A tryptophan on a helix of cob(I)yrinic acid a,c-diamide adenosyltransferase from Ellagibacter is the landmark of this site, and both chains of an antibody Fv gather around it. However believable they look, the structures and binding effects here are computed, not measured.

Target: MIHVYYGDGKGKTTAAMGFALRMLAAGGRVVIVQYLKDGESGEVRMLSDRLGVPVFAGVPTGKFTWEMTNEELAAVRKAHDKNLAAALDEVEASGARLLVLDEVLDALAMGLVDAAAVTRVLKRGTSELEVVLTGRNPSEDIASHADYLTEMVCKKHPFEQGVSSREGVEY

Starting Fv: VH: EVQLVESGGGLVQPGGSLRLSCAASGYTFSAYAIHWVRQAPGKGLEWIGGIEPGEGRTIFSPKFKGRFTISADTSKNTAYLQMNSLRAEDTAVYYCARLYYVDDLDYWGQGTLVTVSS VL: DIQMTQSPSSLSASVGDRVTITCRASSSIKFNVVHWYQQKPGKAPKLLIYSTSNLDSGVPSRFSGSRSGTDFTLTISSLQPEDFATYYCQQFVGKATFGQGTKVEIK

A model of the two together, with the target as the first chain:
């Protein structure tokens, strides 16, 4: 089934990684693709290093997209598309029951991933594979494929009191 | 709710210097870049530059390179625009804005006025 | 650097009219990094459309964005009195540039 976690609220990626932990606890296998990021968050490192989850992440430069030229963005697209292809090969080889496409909605919005390749994954959706997509907003096409469509909405945030970012909480 | 508040604007003489502050709240400051945009009276928007607060990397419009610098203090959730060698044509409202992942400026401050006049 | 040439610079239209504003990039923008902002008099700009065609939260469905090659278009399908504003496009490939703005006035 297809799960979309979207919105500007905190917790989209955390919810997706929580689903990954639940799948592992049930004896299922998980594959993660991370877009626009380098795979360095604490939860991704824990899943990869301690729990053996295959994670396909990383961009060629370590820059944010706003720092990139057209050529660097094209290299990011190539890396994203290569990572998806490798992740799909891993799903097939391992019999994974969960595929997480973290921040894929933002990559789609920018044109930094092959939209047809993502749509083929969603149409491939069998009862044996759960697919999770995260990001700011799904397109109408992506939303039309969702079996679960969940919006994360920020209602209150402590930063008005000057609370700094804290490891293990905000990042 | 995301909020950005600019301060430090005012009257300054040509050749003078001024530092603007952008106090951010309602989100993880180090996770998003802060960009500065100005608007001269009756004119359009003009991008100045931005900073990634975690690593301190900056980028500038070529027009402002050498006269303006951008910094951030993650312990205070504040970005700064240092303006040097100010000219009359630098008279504008100065906005800070947050850059979201797809490179849009999704939240803006209300702006602070800088007037460069004798 | 990529220049954004926005047209028209101003327009007058009646309530209910379809309004189209165009930004042309001076060179290829291969990715959806063009955004649209609305600015009402005396106020800060507000994000309207991000990544060519995506409405920001709370933006009415009468607003839409599209592209054709180097031409990026903002459309208001049925102009309302509250749509009096200046509209800016902005691209972000390596460096940001804004269009010159389009002032929308109601007849």
């Amino acid at each position: 089934m297809i799960h979309v976690y979207y919105g500007d609220g905190k917790g989209k990626t955390t919810a997706a990684m929580g689903f990954a932990l639940r799948m592992l606890a049930a004896g299922g296998r998980v594959v993660i693709v991370q877009y626009l990021k380098d795979g360095e968050s604490g939860e991704v490192r824990m899943l990869s290093d301690r729990l053996g989850v295959p994670v396909f992440a990383g961009v060629p430069t370590g820059k944010f997209t706003w720092e990139m030229t057209n050529e660097e963005l094209a290299a990011v697209r190539k890396a994203h598309d290569k990572n998806l292809a490798a992740a799909l090969d891993e799903v097939e080889a391992s019999g994974a029951r969960l595929l997480v496409l973290d921040e894929v909605l933002d990559a789609l919005a920018m044109g930094l991933v092959d939209a047809a390749a993502v749509t083929r994954v969603l149409k491939r959706g069998t009862s044996e594979l759960e697919v999770v997509l995260t990001g700011r907003n799904p397109s109408e096409d992506i939303a039309s494929h969702a079996d679960y469509l969940t919006e994360m909405v920020c209602k209150k945030h402590p930063f008005e009191q000057g609370v700094s970012s804290r490891e293990g909480v905000e990042y | 709710e995301v909020q950005l508040v600019e301060s430090g604007g005012g009257l300054v003489q040509p050749g003078g210097s001024l530092r603007l502050s952008c106090a951010a709240s309602g989100y993880t400051f180090s996770a998003y870049a802060i960009h500065w945009v100005r608007q001269a009276p009756g004119k359009g928007l003009e991008w100045i530059g931005g900073i990634e607060p975690g690593e301190g990397r900056t980028i500038f419009s070529p027009k402002f390179k050498g006269r303006f610098t951008i910094s951030a203090d993650t312990s205070k959730n504040t970005a700064y625009l240092q303006m040097n060698s100010l000219r009359a044509e630098d008279t504008a409202v100065y906005y800070c804005a947050r850059l979201y992942y797809v490179d849009d400026l999704d939240y803006w401050g209300q702006g602070t006025l800088v007037t460069v006049s004798s | 650097d990529i220049q954004m040439t926005q047209s028209p610079s101003s327009l007058s239209a009646s309530v209910g009219d379809r309004v189209t504003i165009t930004c042309r990039a001076s060179s290829s923008i291969k990715f959806n990094v063009v955004h649209w902002y609305q600015q009402k008099p005396g106020k800060a700009p507000k994000l309207l459309i991000y990544s060519t065609s995506n409405l920001d939260s709370g933006v009415p469905s009468r607003f839409s964005g599209s592209r054709s090659g180097t031409d990026f278009t903002l459309t208001i399908s049925s102009l309302q009195p509250e749509d009096f504003a200046t509209y800016y496009c902005q691209q972000f490939v390596g460096k940001a540039t804004f269009g010159q703005g389009t002032k929308v006035e109601i007849k």

Numbering runs sequentially along each chain rather than by an antibody scheme, and binder residues are marked VH or VL. The tryptophan, target W66, lies against VH A33, H35, E52, I59, L99 and D103, plus VL F92. Target R136 forms salt bridges with VH D104 and VL D56, while CDR-L1 covers the area around target L73 and M110. This design is the current lead until a mutant beats it.

## Mutant 1: CDR-H3 and CDR-L3

VH Y101N + VL G94R comes out ahead in the prediction. The tyrosine rests on target E103 and makes a backbone hydrogen bond to T65; the compact asparagine instead hydrogen-bonds to target D106 and R136. VL R94 keeps glycine's backbone bond to target M68. Either change could be responsible, and both carry forward.

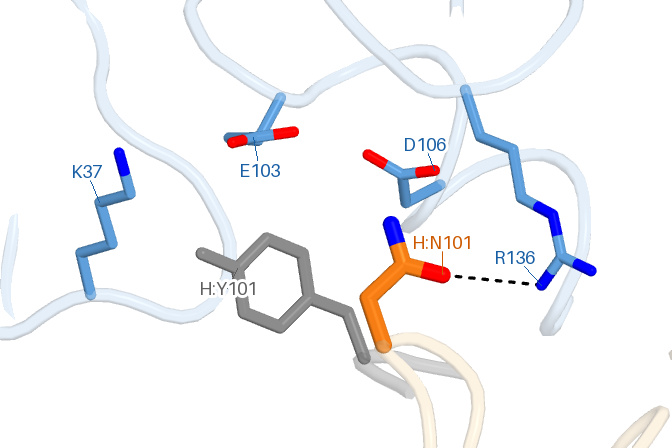
VH Y101N, old side chain gray and new one orange, with target K37, E103, D106 and R136 in blue. Here and below, any dashes link polar atoms that lie close in one sampled model; the text goes by what most predictions agree on, which may be fewer bonds.

## Mutant 2: CDR-H1 and CDR-L2

With VH Y27F + VL S51D, the modelled interface deteriorates sharply, and no reliable pose emerges. In the current lead, VH Y27 only grazes target H157 and F159, while VL S51 sits against target A109. Putting a charge beside that nonpolar alanine may be costly.

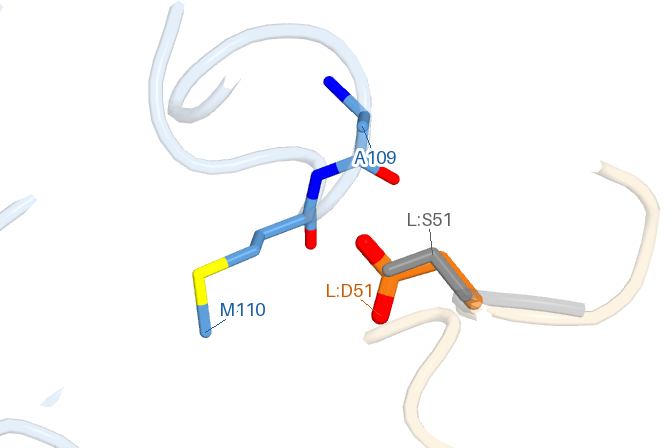
VL S51D overlaid on the earlier pose, beside target A109 and M110.

## Mutant 3: CDR-L1 and CDR-L2

VL N32F + VL S51M falls far behind in the prediction, leaving the Fv's placement uncertain. VL N32 hydrogen-bonds to the target backbone at A109 and M110. Phenylalanine cannot supply the side-chain bond to A109, and methionine may crowd the spot that serine occupies.

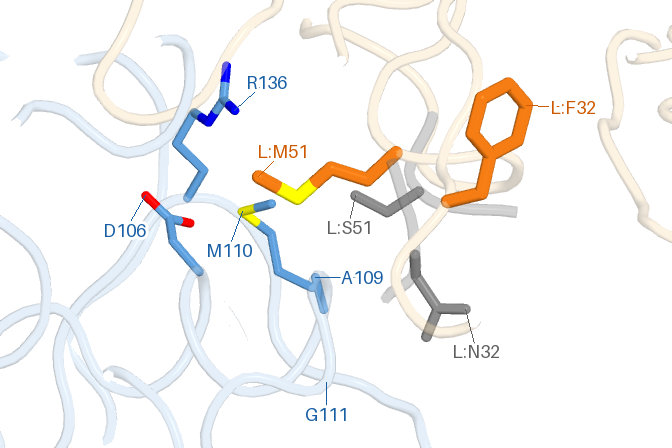
VL S51M and N32F with target D106, A109, M110, G111 and R136.

## Mutant 4: CDR-H3 and the VL framework

The prediction puts VH L99Y + VL Y50M far behind. VH L99 normally touches target W66, and VL Y50 lies against target R136. There is no trustworthy pose to inspect, but tyrosine could be too bulky beside the tryptophan, and methionine offers the arginine no flat ring.

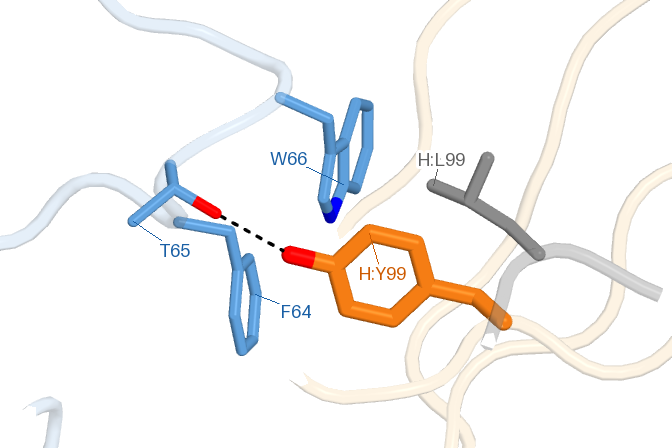
VH L99Y with target F64, T65 and W66.

## Mutant 5: Two charged residues

VH D104Y + VL K30T makes the modelled interface deteriorate severely, with no dependable pose. Tyrosine cannot replace the salt bridge from VH D104 to target R136. That seems the likelier cause, since VL K30 only brushes target N70.

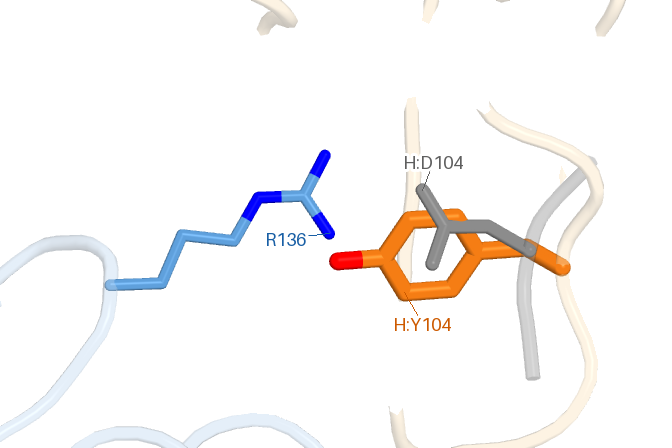
VH D104Y overlaid on the earlier pose, next to target R136.

## Mutant 6: Two VL aromatics

VL Y50E + VL F92V comes out far behind in the prediction, and its binding geometry is unresolved. The changes remove the rings lying against target R136 and W66, respectively. Glutamate might look a natural partner for arginine, but any attraction apparently fails to offset the lost packing.

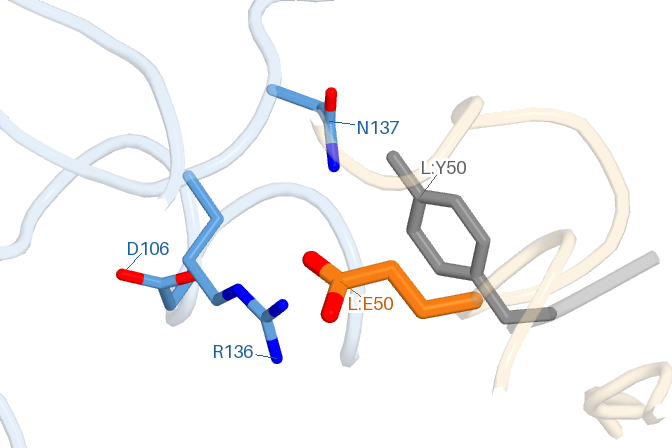
VL Y50E with target D106, R136 and N137.

## Mutant 7: Longer side chains

For VH D104E + VL S51L, the modelled interface deteriorates greatly and no convincing pose remains. Glutamate keeps the charge that pairs with target R136, though its extra length may misplace it. Leucine may be too large for serine's place against target A109.

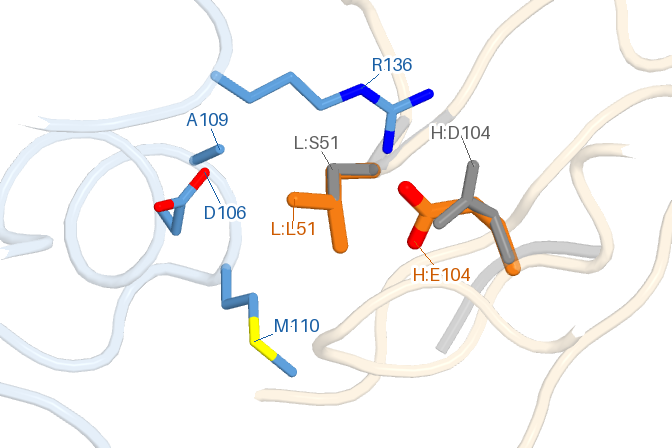
VL S51L and VH D104E overlaid on the earlier pose, with target D106, A109, M110 and R136.

## Mutant 8: Hydrophobic swaps

VH I59F + VL F31L lands far behind in the prediction. VH F59 keeps target W66 and adds E67, but VH A33 loses W66, VH R57 loses target F64, and VH D103 stops packing against target T65. VL L31 holds target L73 and L112 and gains G111, yet gives up A74 and R77. Both patches may fit less snugly.

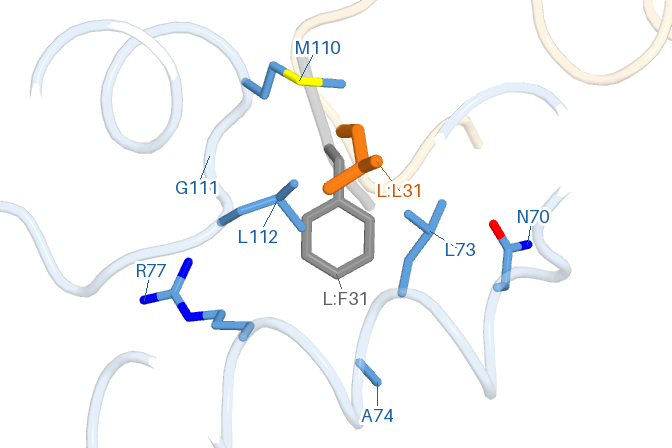
VL F31L with target L73, A74, R77, G111 and L112.

## Mutant 9: Two VH acids

The modelled interface deteriorates badly with VH E52K + VH D103I, which cannot be placed reliably. Isoleucine lacks the carboxylate with which VH D103 hydrogen-bonds to target T65 and the W66 backbone. Lysine reverses a charge beside target F64 and W66. Either could explain the result.

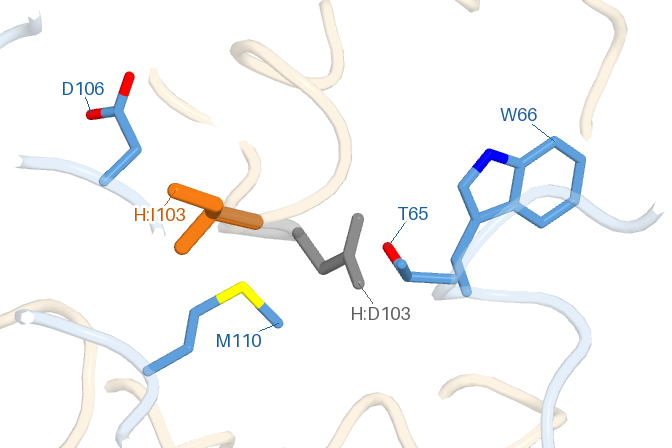
VH D103I with target T65, W66, D106 and M110.

## Mutant 10: Around target R136

VH D104G + VL Y50W trails far behind in the prediction. Glycine loses the salt bridge to target R136, and tryptophan lies against target A109 and N137 instead of the arginine. The pose shifts and VH Y32 picks up R136, apparently a poor substitute for its former partners.

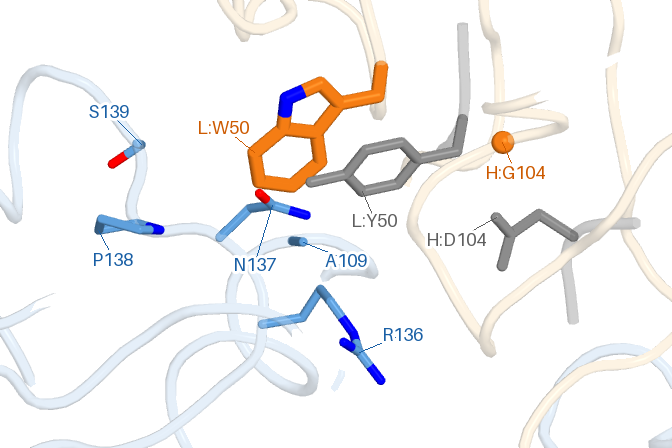
VL Y50W and VH D104G with target A109, R136, N137, P138 and S139.

## Mutant 11: CDR-H1 and CDR-H3

VH Y27S + VH N101Q comes out about level in the prediction. Serine trades tyrosine's faint contacts for target E170. Glutamine replaces the hydrogen bonds to target D106 and R136 with one to E103, while still touching D106. This polar patch seems to accept either amide, and neither change is kept.

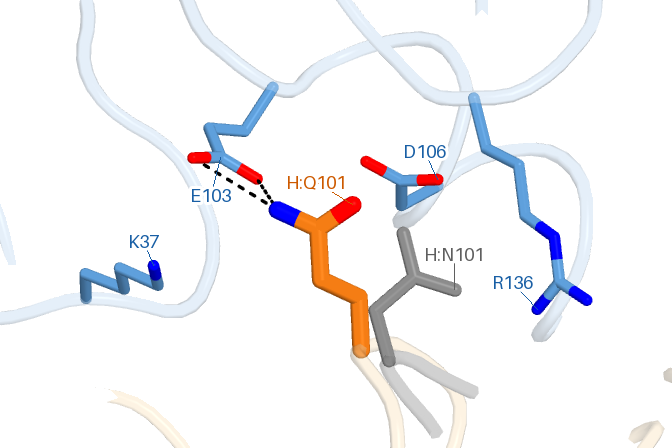
VH N101Q with target K37, E103, D106 and R136.

## Mutant 12: Larger VH side chains

VH T28Y + VH V102L leaves the modelled interface about as good as before. VH 28 moves from target F159 to S165, and leucine touches target D106 and M110 just as valine does. Both positions appear to have spare room, but the current lead stays.

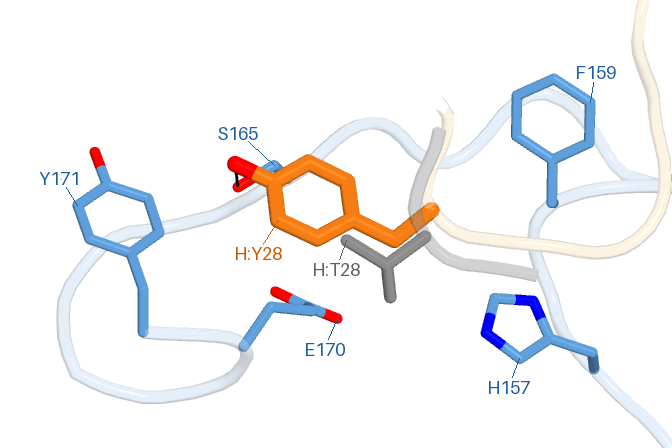
VH T28Y with target H157, F159, S165, E170 and Y171.

## Mutant 13: CDR-L1 and CDR-L3

VL F31L + VL R94P comes out behind in the prediction. Leucine again fails to reach target A74 and R77. Proline, which has no backbone NH, loses the bond to target M68, and VL N32 also loses its bond to target A109 and its packing against M110.

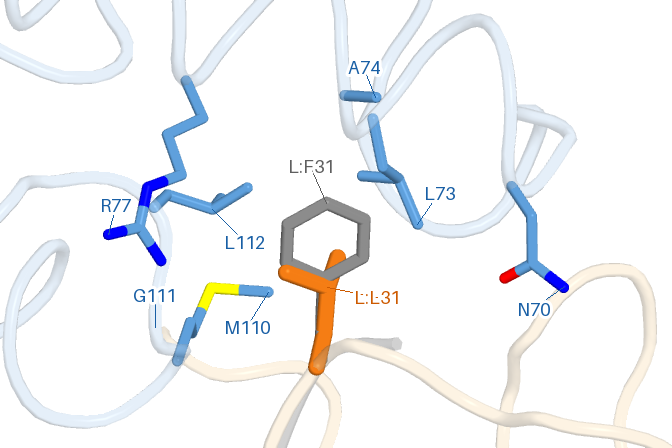
VL F31L with target L73, A74, R77, M110 and L112.

## Mutant 14: CDR-H3 and CDR-L1

With VH V102T + VL F31W, the modelled interface improves. Tryptophan keeps target L73, A74, R77 and L112 and adds a hydrogen bond to N70. Threonine preserves valine's contacts with target D106 and M110, and its hydroxyl may suit the charged surroundings, although VH N101 loses its bond to D106. Both changes join the current lead.

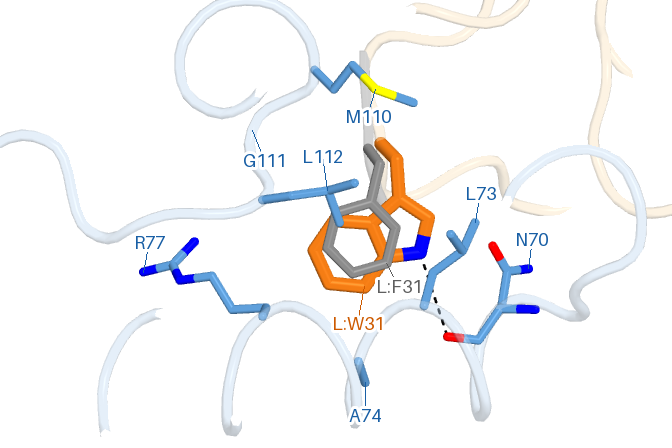
VL F31W with target N70, L73, A74, R77 and L112.

## Mutant 15: Two new rings

VH L99F + VL N32Y drops far behind in the prediction, without a credible pose. Rings again replace the leucine against target W66 and the asparagine bonded to the target A109 backbone. Crowding is plausible, but neither position has been changed alone.

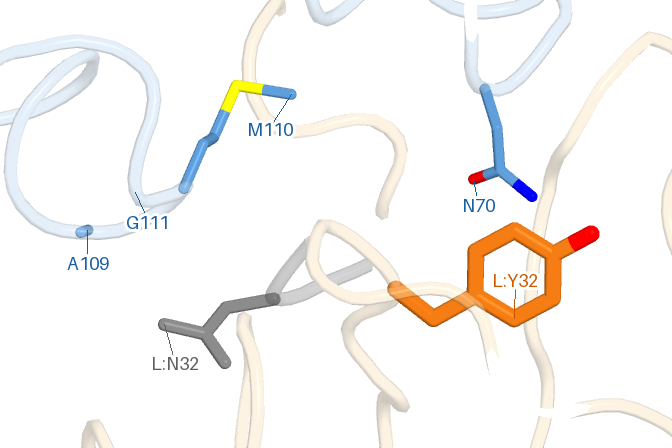
VL N32Y overlaid on the earlier pose, with target N70, A109, M110 and G111.

## Mutant 16: CDR-H2 and CDR-L1

VH I51L + VL W31F moves ahead in the prediction. The restored phenylalanine covers the same patch without tryptophan's bond to target N70, which VL K30 now touches and bonds through its backbone. VH L51 just grazes target W66, where isoleucine makes no steady contact. These small differences do not clearly explain the gain. Both changes are kept.

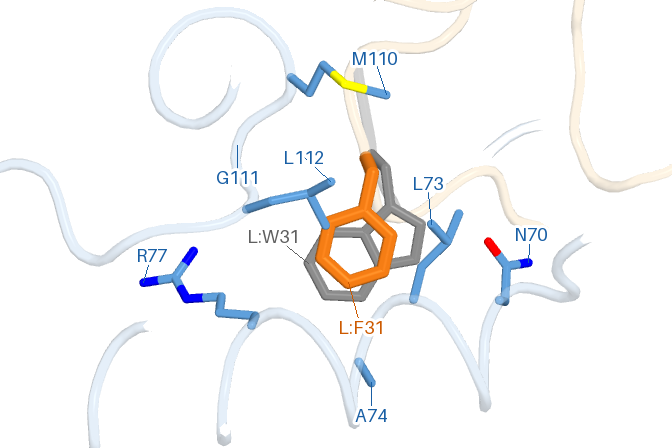
VL W31F with target N70, L73, A74, R77 and L112.

## Mutant 17: CDR-H1 and CDR-L3

The modelled interface deteriorates with VH A33P + VL V93N. Proline still touches target W66. Asparagine exchanges valine's packing against target T69 for a hydrogen bond to N70, while VL S28 and K30 lose their hold on that residue. The new bond may cost more than it brings.

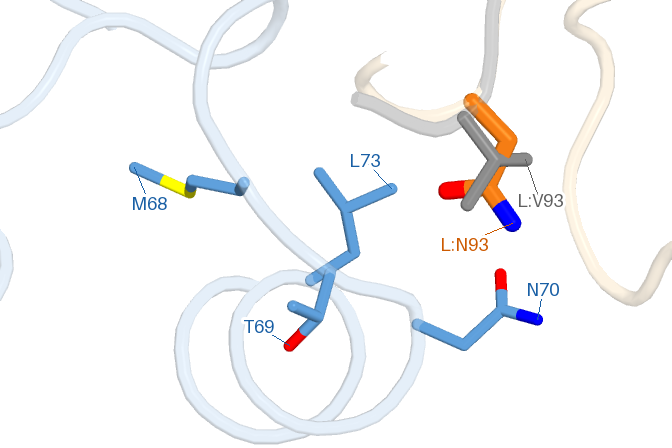
VL V93N with target M68, T69, N70 and L73.

## What this target wants

The best design is mutant 16, far ahead of the start in the prediction and with a confidently modelled interface. It carries VH I51L + VH Y101N + VH V102T + VL G94R.

Final Fv: VH: EVQLVESGGGLVQPGGSLRLSCAASGYTFSAYAIHWVRQAPGKGLEWIGGLEPGEGRTIFSPKFKGRFTISADTSKNTAYLQMNSLRAEDTAVYYCARLYNTDDLDYWGQGTLVTVSS VL: DIQMTQSPSSLSASVGDRVTITCRASSSIKFNVVHWYQQKPGKAPKLLIYSTSNLDSGVPSRFSGSRSGTDFTLTISSLQPEDFATYYCQQFVRKATFGQGTKVEIK

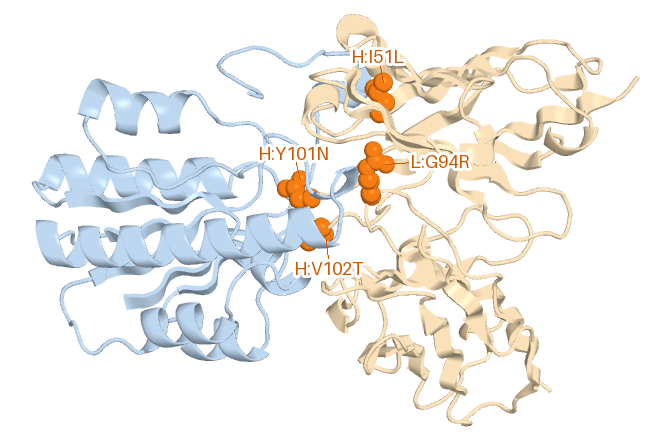
The final complex, target pale blue and binder pale orange, with side chains that differ from the start as orange spheres.

Because the changes come in pairs, preferences at single positions are inferences. Around target W66, the predictions favor keeping the close-fitting pocket of VH A33, H35, I59 and L99 and VL F92, with VH D103 supplying hydrogen bonds. At target R136, they favor aspartate at VH 104 and tyrosine at VL 50, alongside the salt bridge from VL D56.

The patch formed by target L73, A74, R77 and L112 is best covered by an aromatic at VL 31, either phenylalanine or tryptophan. Target A109 and M110 appear to suit the small, polar VL N32 and S51. VH 101 and 102 allow more variety, with asparagine and threonine in the best design.

The predictions argue against adding rings to the W66 pocket, enlarging VL 32 or 51, stripping R136 of its partners, or sacrificing the VL backbone's hydrogen bonds to target M68 and N70.